Mutations in a minibinder against a Peronosporaceae polyprotein

The target is a polyprotein from the Peronosporaceae, and the sequence studied may be just one of its domains. The starting binder is a helical minibinder of 94 residues.

Target sequence: MTPRLHEFKMDAGTAMAKHLNAFDELVVGIQKLGEPVDEARQLVVLLNSLPAEYELISSIIENAKDITLTEVKEKLLKECERL

Starting binder: SDESIYSLALQIAVLVKGNEKPVERFFRRKYKKSPEDFYEFKNELEEVIKKPSVYSKQINDNLDFLIKKTFSEDEIEEFLKKILEILEEELKKQ

The predicted pose of the binder on its target:
């Protein structure tokens, strides 16, 4: 289970909304198997899944105080429109 | 362009929160992908620096979205000049 989180990467050409849905499905699946994945862990996995083009927004997110996963997803969706 | 102004606000936000390295890598990647797009961005940055009163509102709107913080026109101009300095240093390495 845990290796699947480390291997989770954004496919080239994939829409961010599709990537976020795939991420959510993966987390739900792992939690249904009894492995808790807290929001901090989810954030790390999600940011690590992104290609280099997202480095600027990832830097801001990593340094943000009290940012929620919902806010992170909003920022990533906006950044995808720029890219 | 609106996309370029958003990108400048994003880079300012990075500089405010930490270090110059993500900005350096952004320009390095941009040049490798398309030198033409790199020079177009450079030209837009130079235009924004010349007219801070025209663009500062839009930059601050994006900064509020990104980091919940805004800056004076003078501070924005200072950040933009720093971004241009980083861009030019990366260009020298090409």
């Amino acid at each position: 289970m845990t290796p699947r989180l480390h291997e989770f990467k954004m496919d080239a050409g994939t829409a961010m909304a599709k990537h976020l849905n795939a991420f959510d499905e993966l987390v739900v699946g792992i939690q249904k198997l009894g492995e808790p994945v807290d929001e901090a862990r989810q954030l790390v996995v999600l940011l690590n899944s992104l290609p280099a083009e997202y480095e600027l927004i990832s830097s801001i997110i990593e340094n943000a105080k009290d940012i929620t996963l919902t806010e992170v997803k909003e920022k990533l969706l906006k950044e995808c429109e720029r890219l | 362009s609106d996309e370029s102004i958003y990108s400048l606000a994003l880079q300012i936000a990075v500089l405010v929160k930490g270090n110059e390295k993500p900005v350096e890598r952004f320009f390095r990647r941009k040049y490798k992908k398309s030198p033409e797009d790199f020079y177009e961005f450079k030209n837009e940055l130079e235009e924004v620096i010349k007219k801070p009163s025209v663009y500062s509102k839009q930059i601050n709107d994006n900064l509020d979205f990104l980091i919940k913080k805004t800056f004076s026109e003078d501070e924005i101009e200072e950040f933009l000049k720093k971004i241009l300095e980083i861009l030019e240093e990366e260009l020298k390495k090409q």

The site is mostly helical. The target's Leu56, Ile57 and Ile60 form a hydrophobic patch, while Glu55, Glu71, Lys75, Lys78, Glu79 and Arg82 supply charge. The binder meets this surface mainly through its first, second and fourth helices. All structures and binding effects described here are model predictions, and experiments might show otherwise. Each mutant is built on the running best and compared with it.

1. The mutant with Pro22 to Glu and Arg29 to Ile looks, in prediction, like a worse binder than the running best. The binder's Glu22 hydrogen-bonds to target Ser59, where proline rested against Glu55. Ile29 cannot reproduce the arginine's salt bridge to target Glu55 and also loses its hold on Ala52. Removing a positive charge and adding a negative one probably suits this acidic edge poorly.

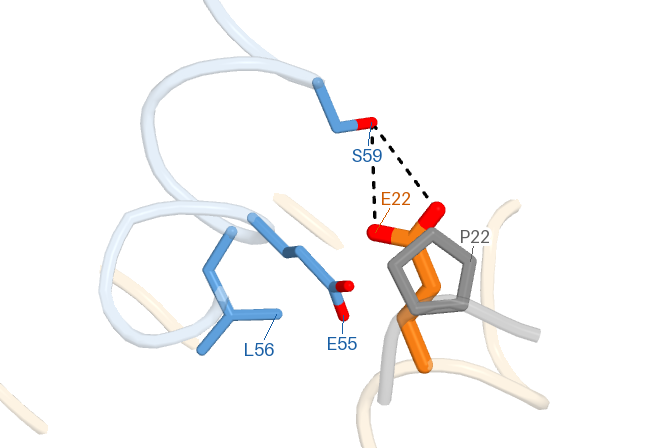
Pro22 to Glu beside target Glu55, Leu56 and Ser59, with the old side chain gray, the new one orange and target residues blue. Each close-up shows one of several predicted models, with close polar atoms joined by dashes; only those that persist from model to model count as bonds in the text.

2. Leu10 to Pro with Lys17 to Gln appears beneficial to predicted binding. The binder's Pro10 keeps target Leu56 and exchanges Ile57 and Ile60 for Arg82. Gln17 retains the lysine's contact with target Asn63, adding packing on Ile60 and a hydrogen bond to its backbone. Since proline usually strains a helix, glutamine is the likelier contributor, though neither is tested alone. Both are carried forward.

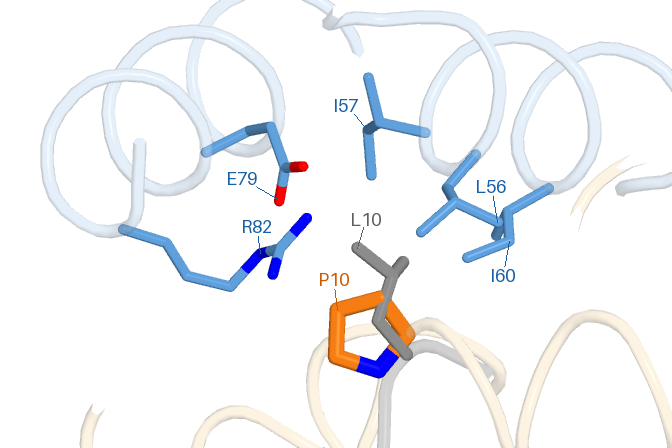
Leu10 to Pro with target Leu56, Ile57, Ile60, Glu79 and Arg82.

3. For Arg25 to Leu with Phe65 to Glu, the computed result is much weaker binding. The binder's Leu25 still lies against target Glu55 but cannot pair with its charge. Glu65 gains a salt bridge to target Lys78 while giving up the ring's packing on Lys75. The new ion pair apparently cannot repay these losses.

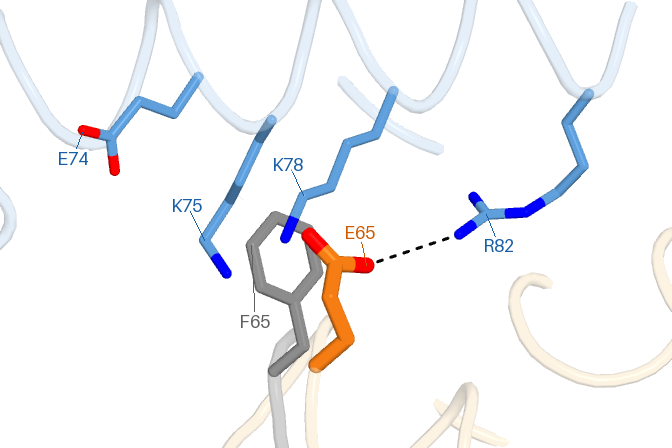
Phe65 to Glu with target Glu74, Lys75, Lys78 and Arg82.

4. With Phe26 to Tyr and Leu66 to Met, predicted engagement of the target wanes. The binder's Tyr26 sits on target Leu56 as phenylalanine does, and Met66 gains a backbone hydrogen bond to target Lys75. Binder Pro22 slips off target Glu55, but otherwise the contacts do little to explain the decline.

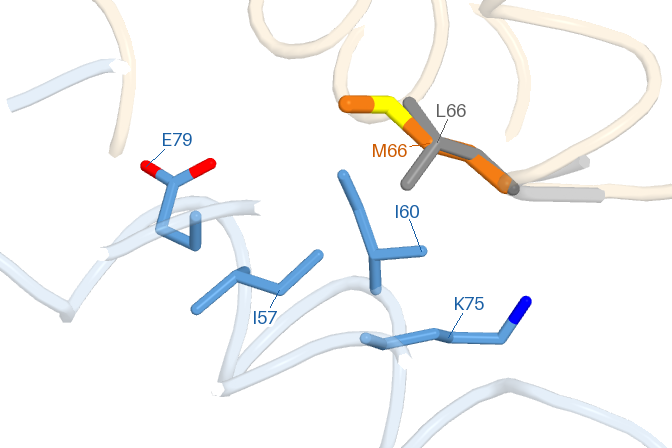
Leu66 to Met with target Ile57, Ile60, Lys75 and Glu79.

5. The mutant with Arg25 to Glu and Arg29 to Lys is predicted to be a far worse binder than the running best. The binder's Glu25 loses the salt bridge to target Glu55 and probably repels it. Lys29 preserves its own bridge, but not the arginine's packing and hydrogen bond at target Ala52.

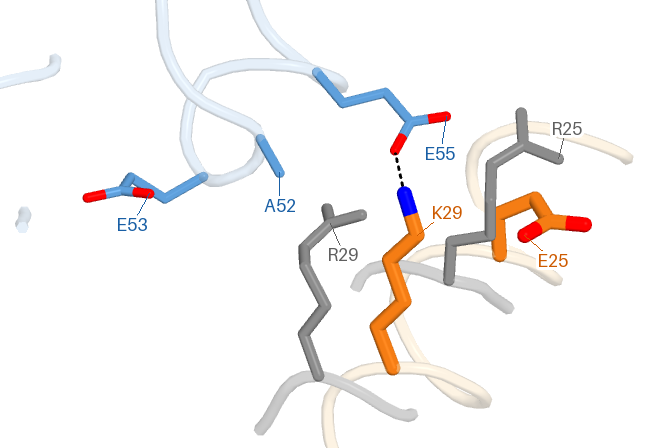
Arg25 to Glu and Arg29 to Lys with target Ala52, Glu53 and Glu55.

6. Ser7 to Arg with Val48 to Ala appears to benefit binding in the model. The binder's Arg7 packs against target Arg82, as serine does, and adds a backbone hydrogen bond to it. Binder position 48 is clear of the target before and after, which points to Arg7 without proving its role. This mutant becomes the running best.

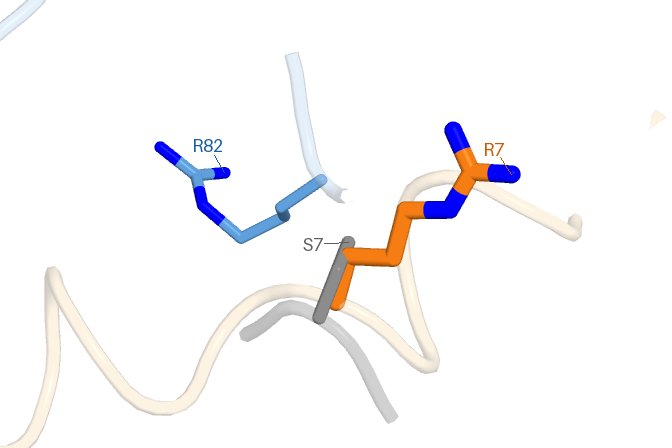
Ser7 to Arg beside target Arg82.

7. Computed for Tyr6 to Phe with Arg7 to Ala is weaker binding. The binder's Ala7 still meets target Arg82, but the backbone hydrogen bond is gone, perhaps because a short side chain steadies this end of the helix less well. Neither ring at binder position 6 makes a lasting contact.

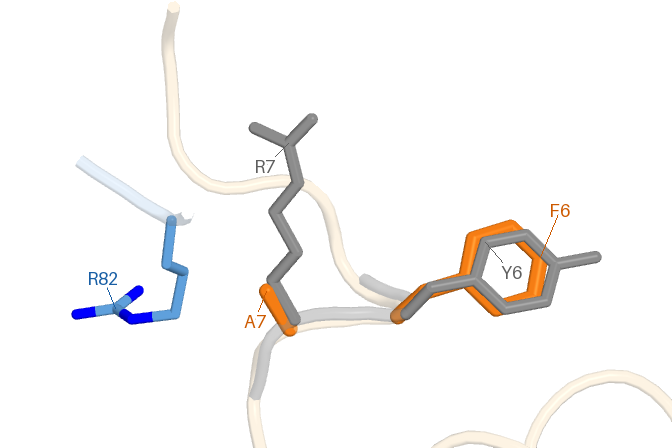
Tyr6 to Phe and Arg7 to Ala near target Arg82.

8. With Tyr6 to Phe and Asn43 to Glu, modelled engagement falls. Neither binder position contacts the target consistently, yet binder Arg7 loses its backbone hydrogen bond to target Arg82. Phe6 is common to this mutant and the previous one, suggesting that the tyrosine hydroxyl matters in a way the contacts do not reveal here.

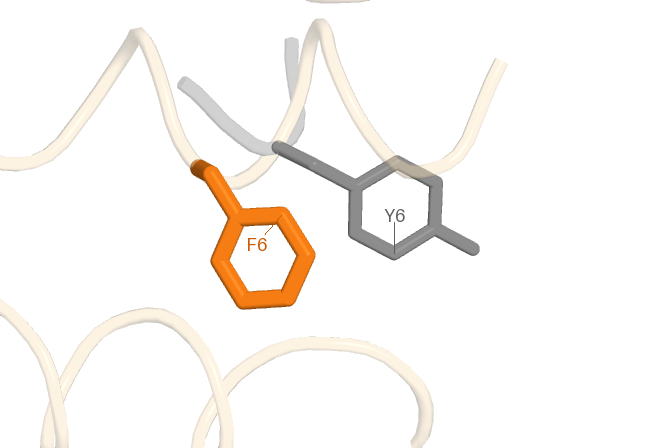
Tyr6 to Phe, with no target residue near enough to be drawn.

9. The mutant combining Gln11 to Asn, Val14 to Leu, Arg25 to Lys and Arg29 to Gln looks like a much worse binder in prediction. The binder's shorter Asn11 only grazes target Leu56, while Leu14 adds target Ser59 to its contacts. Lys25 keeps the salt bridge to target Glu55, but Gln29 loses both its bridge and Ala52. Position 29 is a plausible cause, although the mutations cannot be separated.

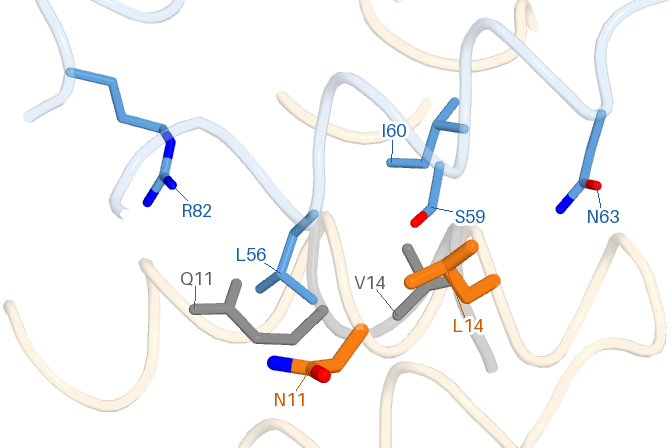
Val14 to Leu and Gln11 to Asn with target Leu56, Ser59, Ile60, Asn63 and Arg82.

10. Pro10 to Phe with Leu66 to His appears severely detrimental to predicted binding. The model cannot place this binder reliably, so no new contacts can be read. In the running best, Pro10 lies against target Leu56 and Arg82, and Leu66 skims Ile57, Ile60 and Lys75. Rings at these positions may crowd the hydrophobic patch.

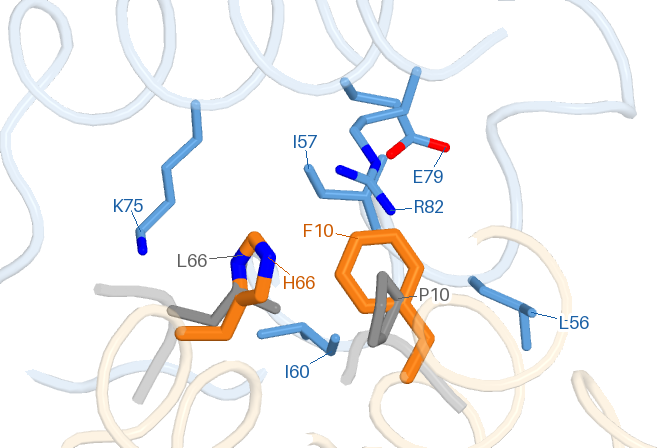
Pro10 to Phe and Leu66 to His with target Leu56, Ile57, Ile60, Lys75, Glu79 and Arg82.

11. For Arg7 to Leu with Arg25 to Asn, computed binding is essentially unaltered. The binder's Leu7 keeps both the packing and the backbone hydrogen bond at target Arg82. Asn25 replaces the salt bridge to target Glu55 with a hydrogen bond. Unless opposing effects cancel, neither position strictly needs a charge here. The running best is retained.

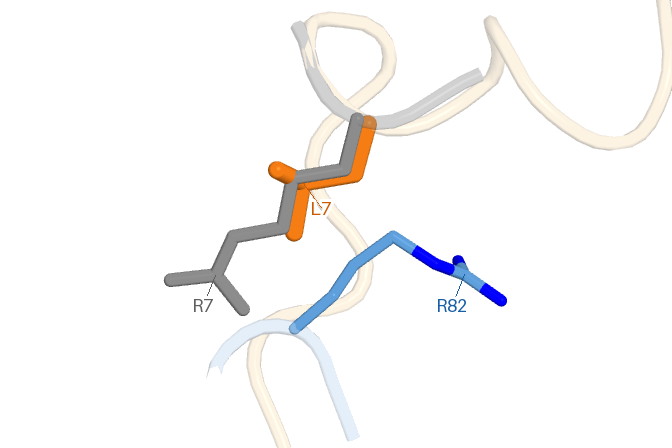
Arg7 to Leu beside target Arg82.

12. With Arg25 to Val and Phe65 to Tyr, predicted engagement drops sharply. The binder's Tyr65 reproduces the phenylalanine's contacts with target Lys75 and Lys78, whereas Val25 hardly reaches target Glu55 and offers it no polar group. Suspicion therefore falls on the valine, though binder Arg7 also loses its hydrogen bond to target Arg82.

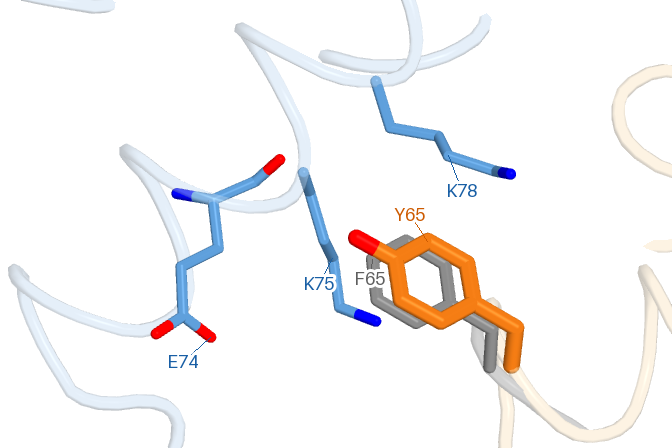
Phe65 to Tyr with target Glu74, Lys75 and Lys78.

13. The mutant with Glu3 to Ser, Pro10 to Gln, Val23 to Ile and Glu75 to Lys is predicted to be a better binder than the running best. The binder's Gln10 lies across target Leu56 and Ile60 and hydrogen-bonds to Glu79, suiting a spot where hydrophobic and acidic surfaces meet. Binder Tyr6 regains its starting hydrogen bond to target Glu79, and Arg7 forms a salt bridge there. The other mutated positions touch the target slightly or not at all, so Gln10 is the likeliest contributor. All four mutations are carried forward.

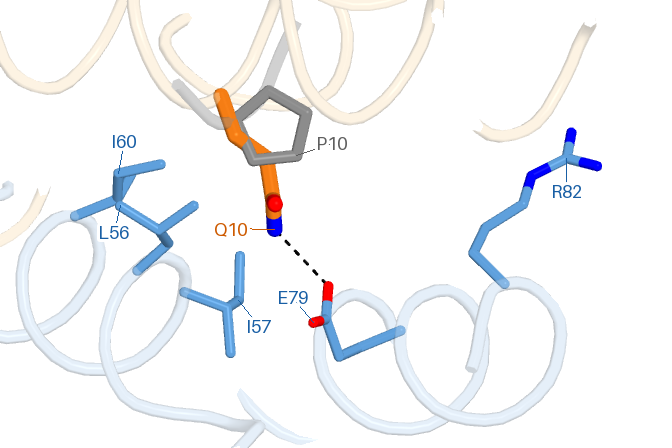
Pro10 to Gln with target Leu56, Ile57, Ile60, Glu79 and Arg82.

14. Arg7 to Ser with Ile67 to Arg appears strongly detrimental to modelled binding. The binder's Ser7 loses the salt bridge to target Glu79 and the hydrogen bond to the backbone of Arg82. Arg67 trades a glancing contact with target Ile60 for equally faint ones with target Lys65 and Asp66. Binder Lys68 also parts from target Glu71, so the damage probably spans both regions.

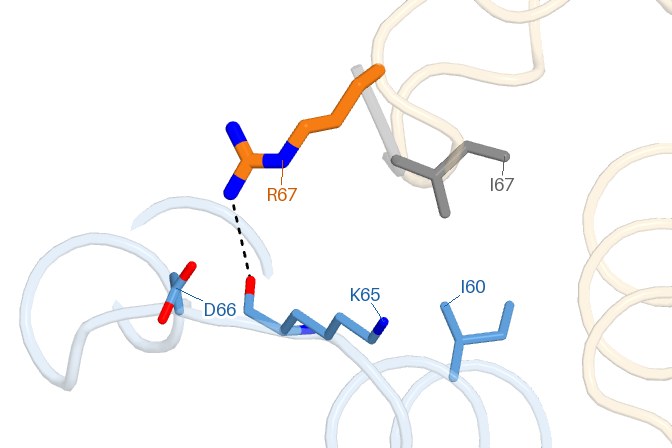
Ile67 to Arg with target Ile60, Lys65 and Asp66.

15. For Gln11 to Leu with Phe65 to Trp, the computed result is tighter binding. The binder's Leu11 packs against target Leu56, which glutamine by now only brushes. Trp65 keeps the contacts with target Lys75 and Lys78 and extends to Glu74, its broad ring well suited to the aliphatic stems of these charged residues. Both mutations may help, and both join the running best.

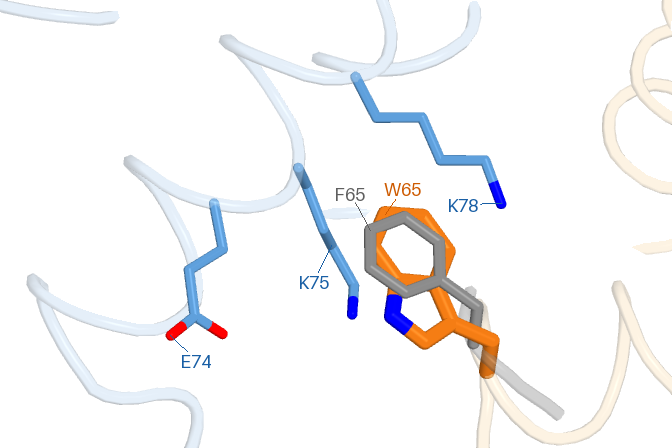
Phe65 to Trp with target Glu74, Lys75 and Lys78.

16. With Leu11 to Pro and Trp65 to Phe, predicted engagement wanes greatly. The binder's Phe65 no longer reaches target Glu74. Pro11 still meets target Leu56, but binder Arg7 loses its hydrogen bond to the backbone of target Arg82. Since earlier running bests tolerate Phe65, distortion of the first helix by this proline may account for much of the loss.

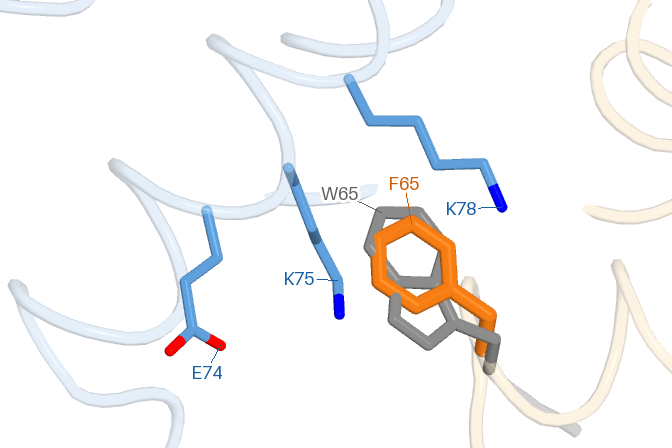
Trp65 to Phe with target Glu74, Lys75 and Lys78.

17. The mutant with Glu24 to Arg and Tyr39 to Leu looks, in prediction, like neither a better nor a worse binder than the running best. Neither binder position has a lasting contact with the target before or after, which fits the result. The mutations are not kept.

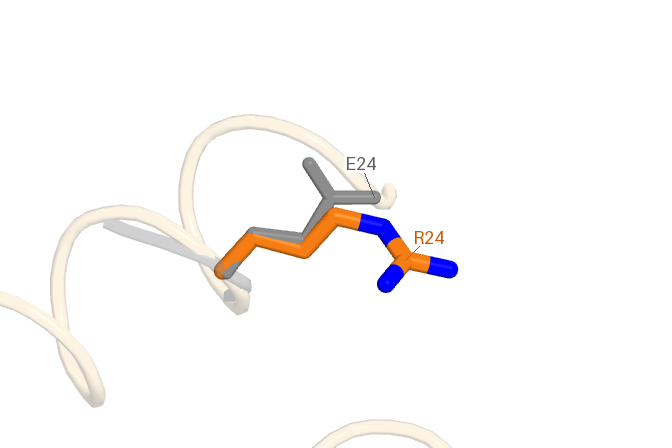
Glu24 to Arg, with no target residue close enough to appear.

The best design overall is mutant 15, which has a confidently modelled interface and is predicted to bind far better than the starting design. Relative to the start, it carries Glu3 to Ser, Ser7 to Arg, Leu10 to Gln, Gln11 to Leu, Lys17 to Gln, Val23 to Ile, Val48 to Ala, Phe65 to Trp and Glu75 to Lys.

Final binder: SDSSIYRLAQLIAVLVQGNEKPIERFFRRKYKKSPEDFYEFKNELEEAIKKPSVYSKQINDNLDWLIKKTFSEDKIEEFLKKILEILEEELKKQ

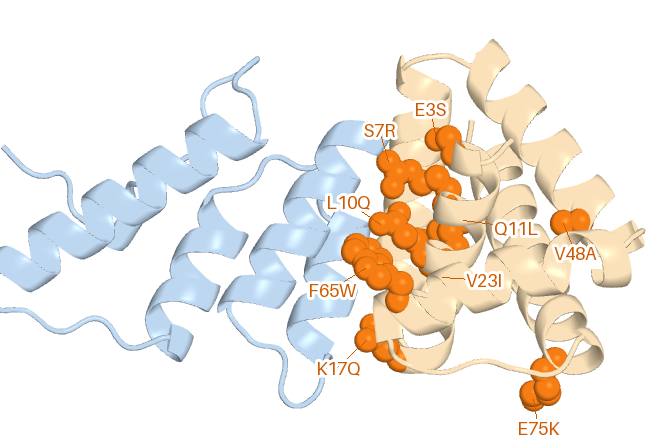
The final complex, with the target pale blue, the binder pale orange and side chains that differ from the start as orange spheres.

The predictions favor a binder that covers the target's Leu56 and Ile60 with nonpolar side chains, here Leu11, Ala13, Val14 and Phe26, and places polar partners around them. Binder Gln10 and Gln17 do both jobs, packing on the patch while hydrogen-bonding to target Glu79 and the Ile60 backbone, respectively. Tyr6 and Arg7 complete the binder's hold on target Glu79 and Arg82. At target Glu55, the model favors arginine at binder position 29, which also reaches Ala52, and a hydrogen-bond donor such as arginine or asparagine at 25. Binder Trp65 provides a broad ring over target Glu74, Lys75 and Lys78, with binder Lys68 pairing with target Glu71.

Because mutations are always tested together, the warnings are inferences. The predictions disfavor acidic or nonpolar residues at binder position 25, any tested replacement of Arg29, loss of the Tyr6 hydroxyl and very short side chains at 7. They also argue against proline at 11, arginine at 67, and Phe10 combined with His66.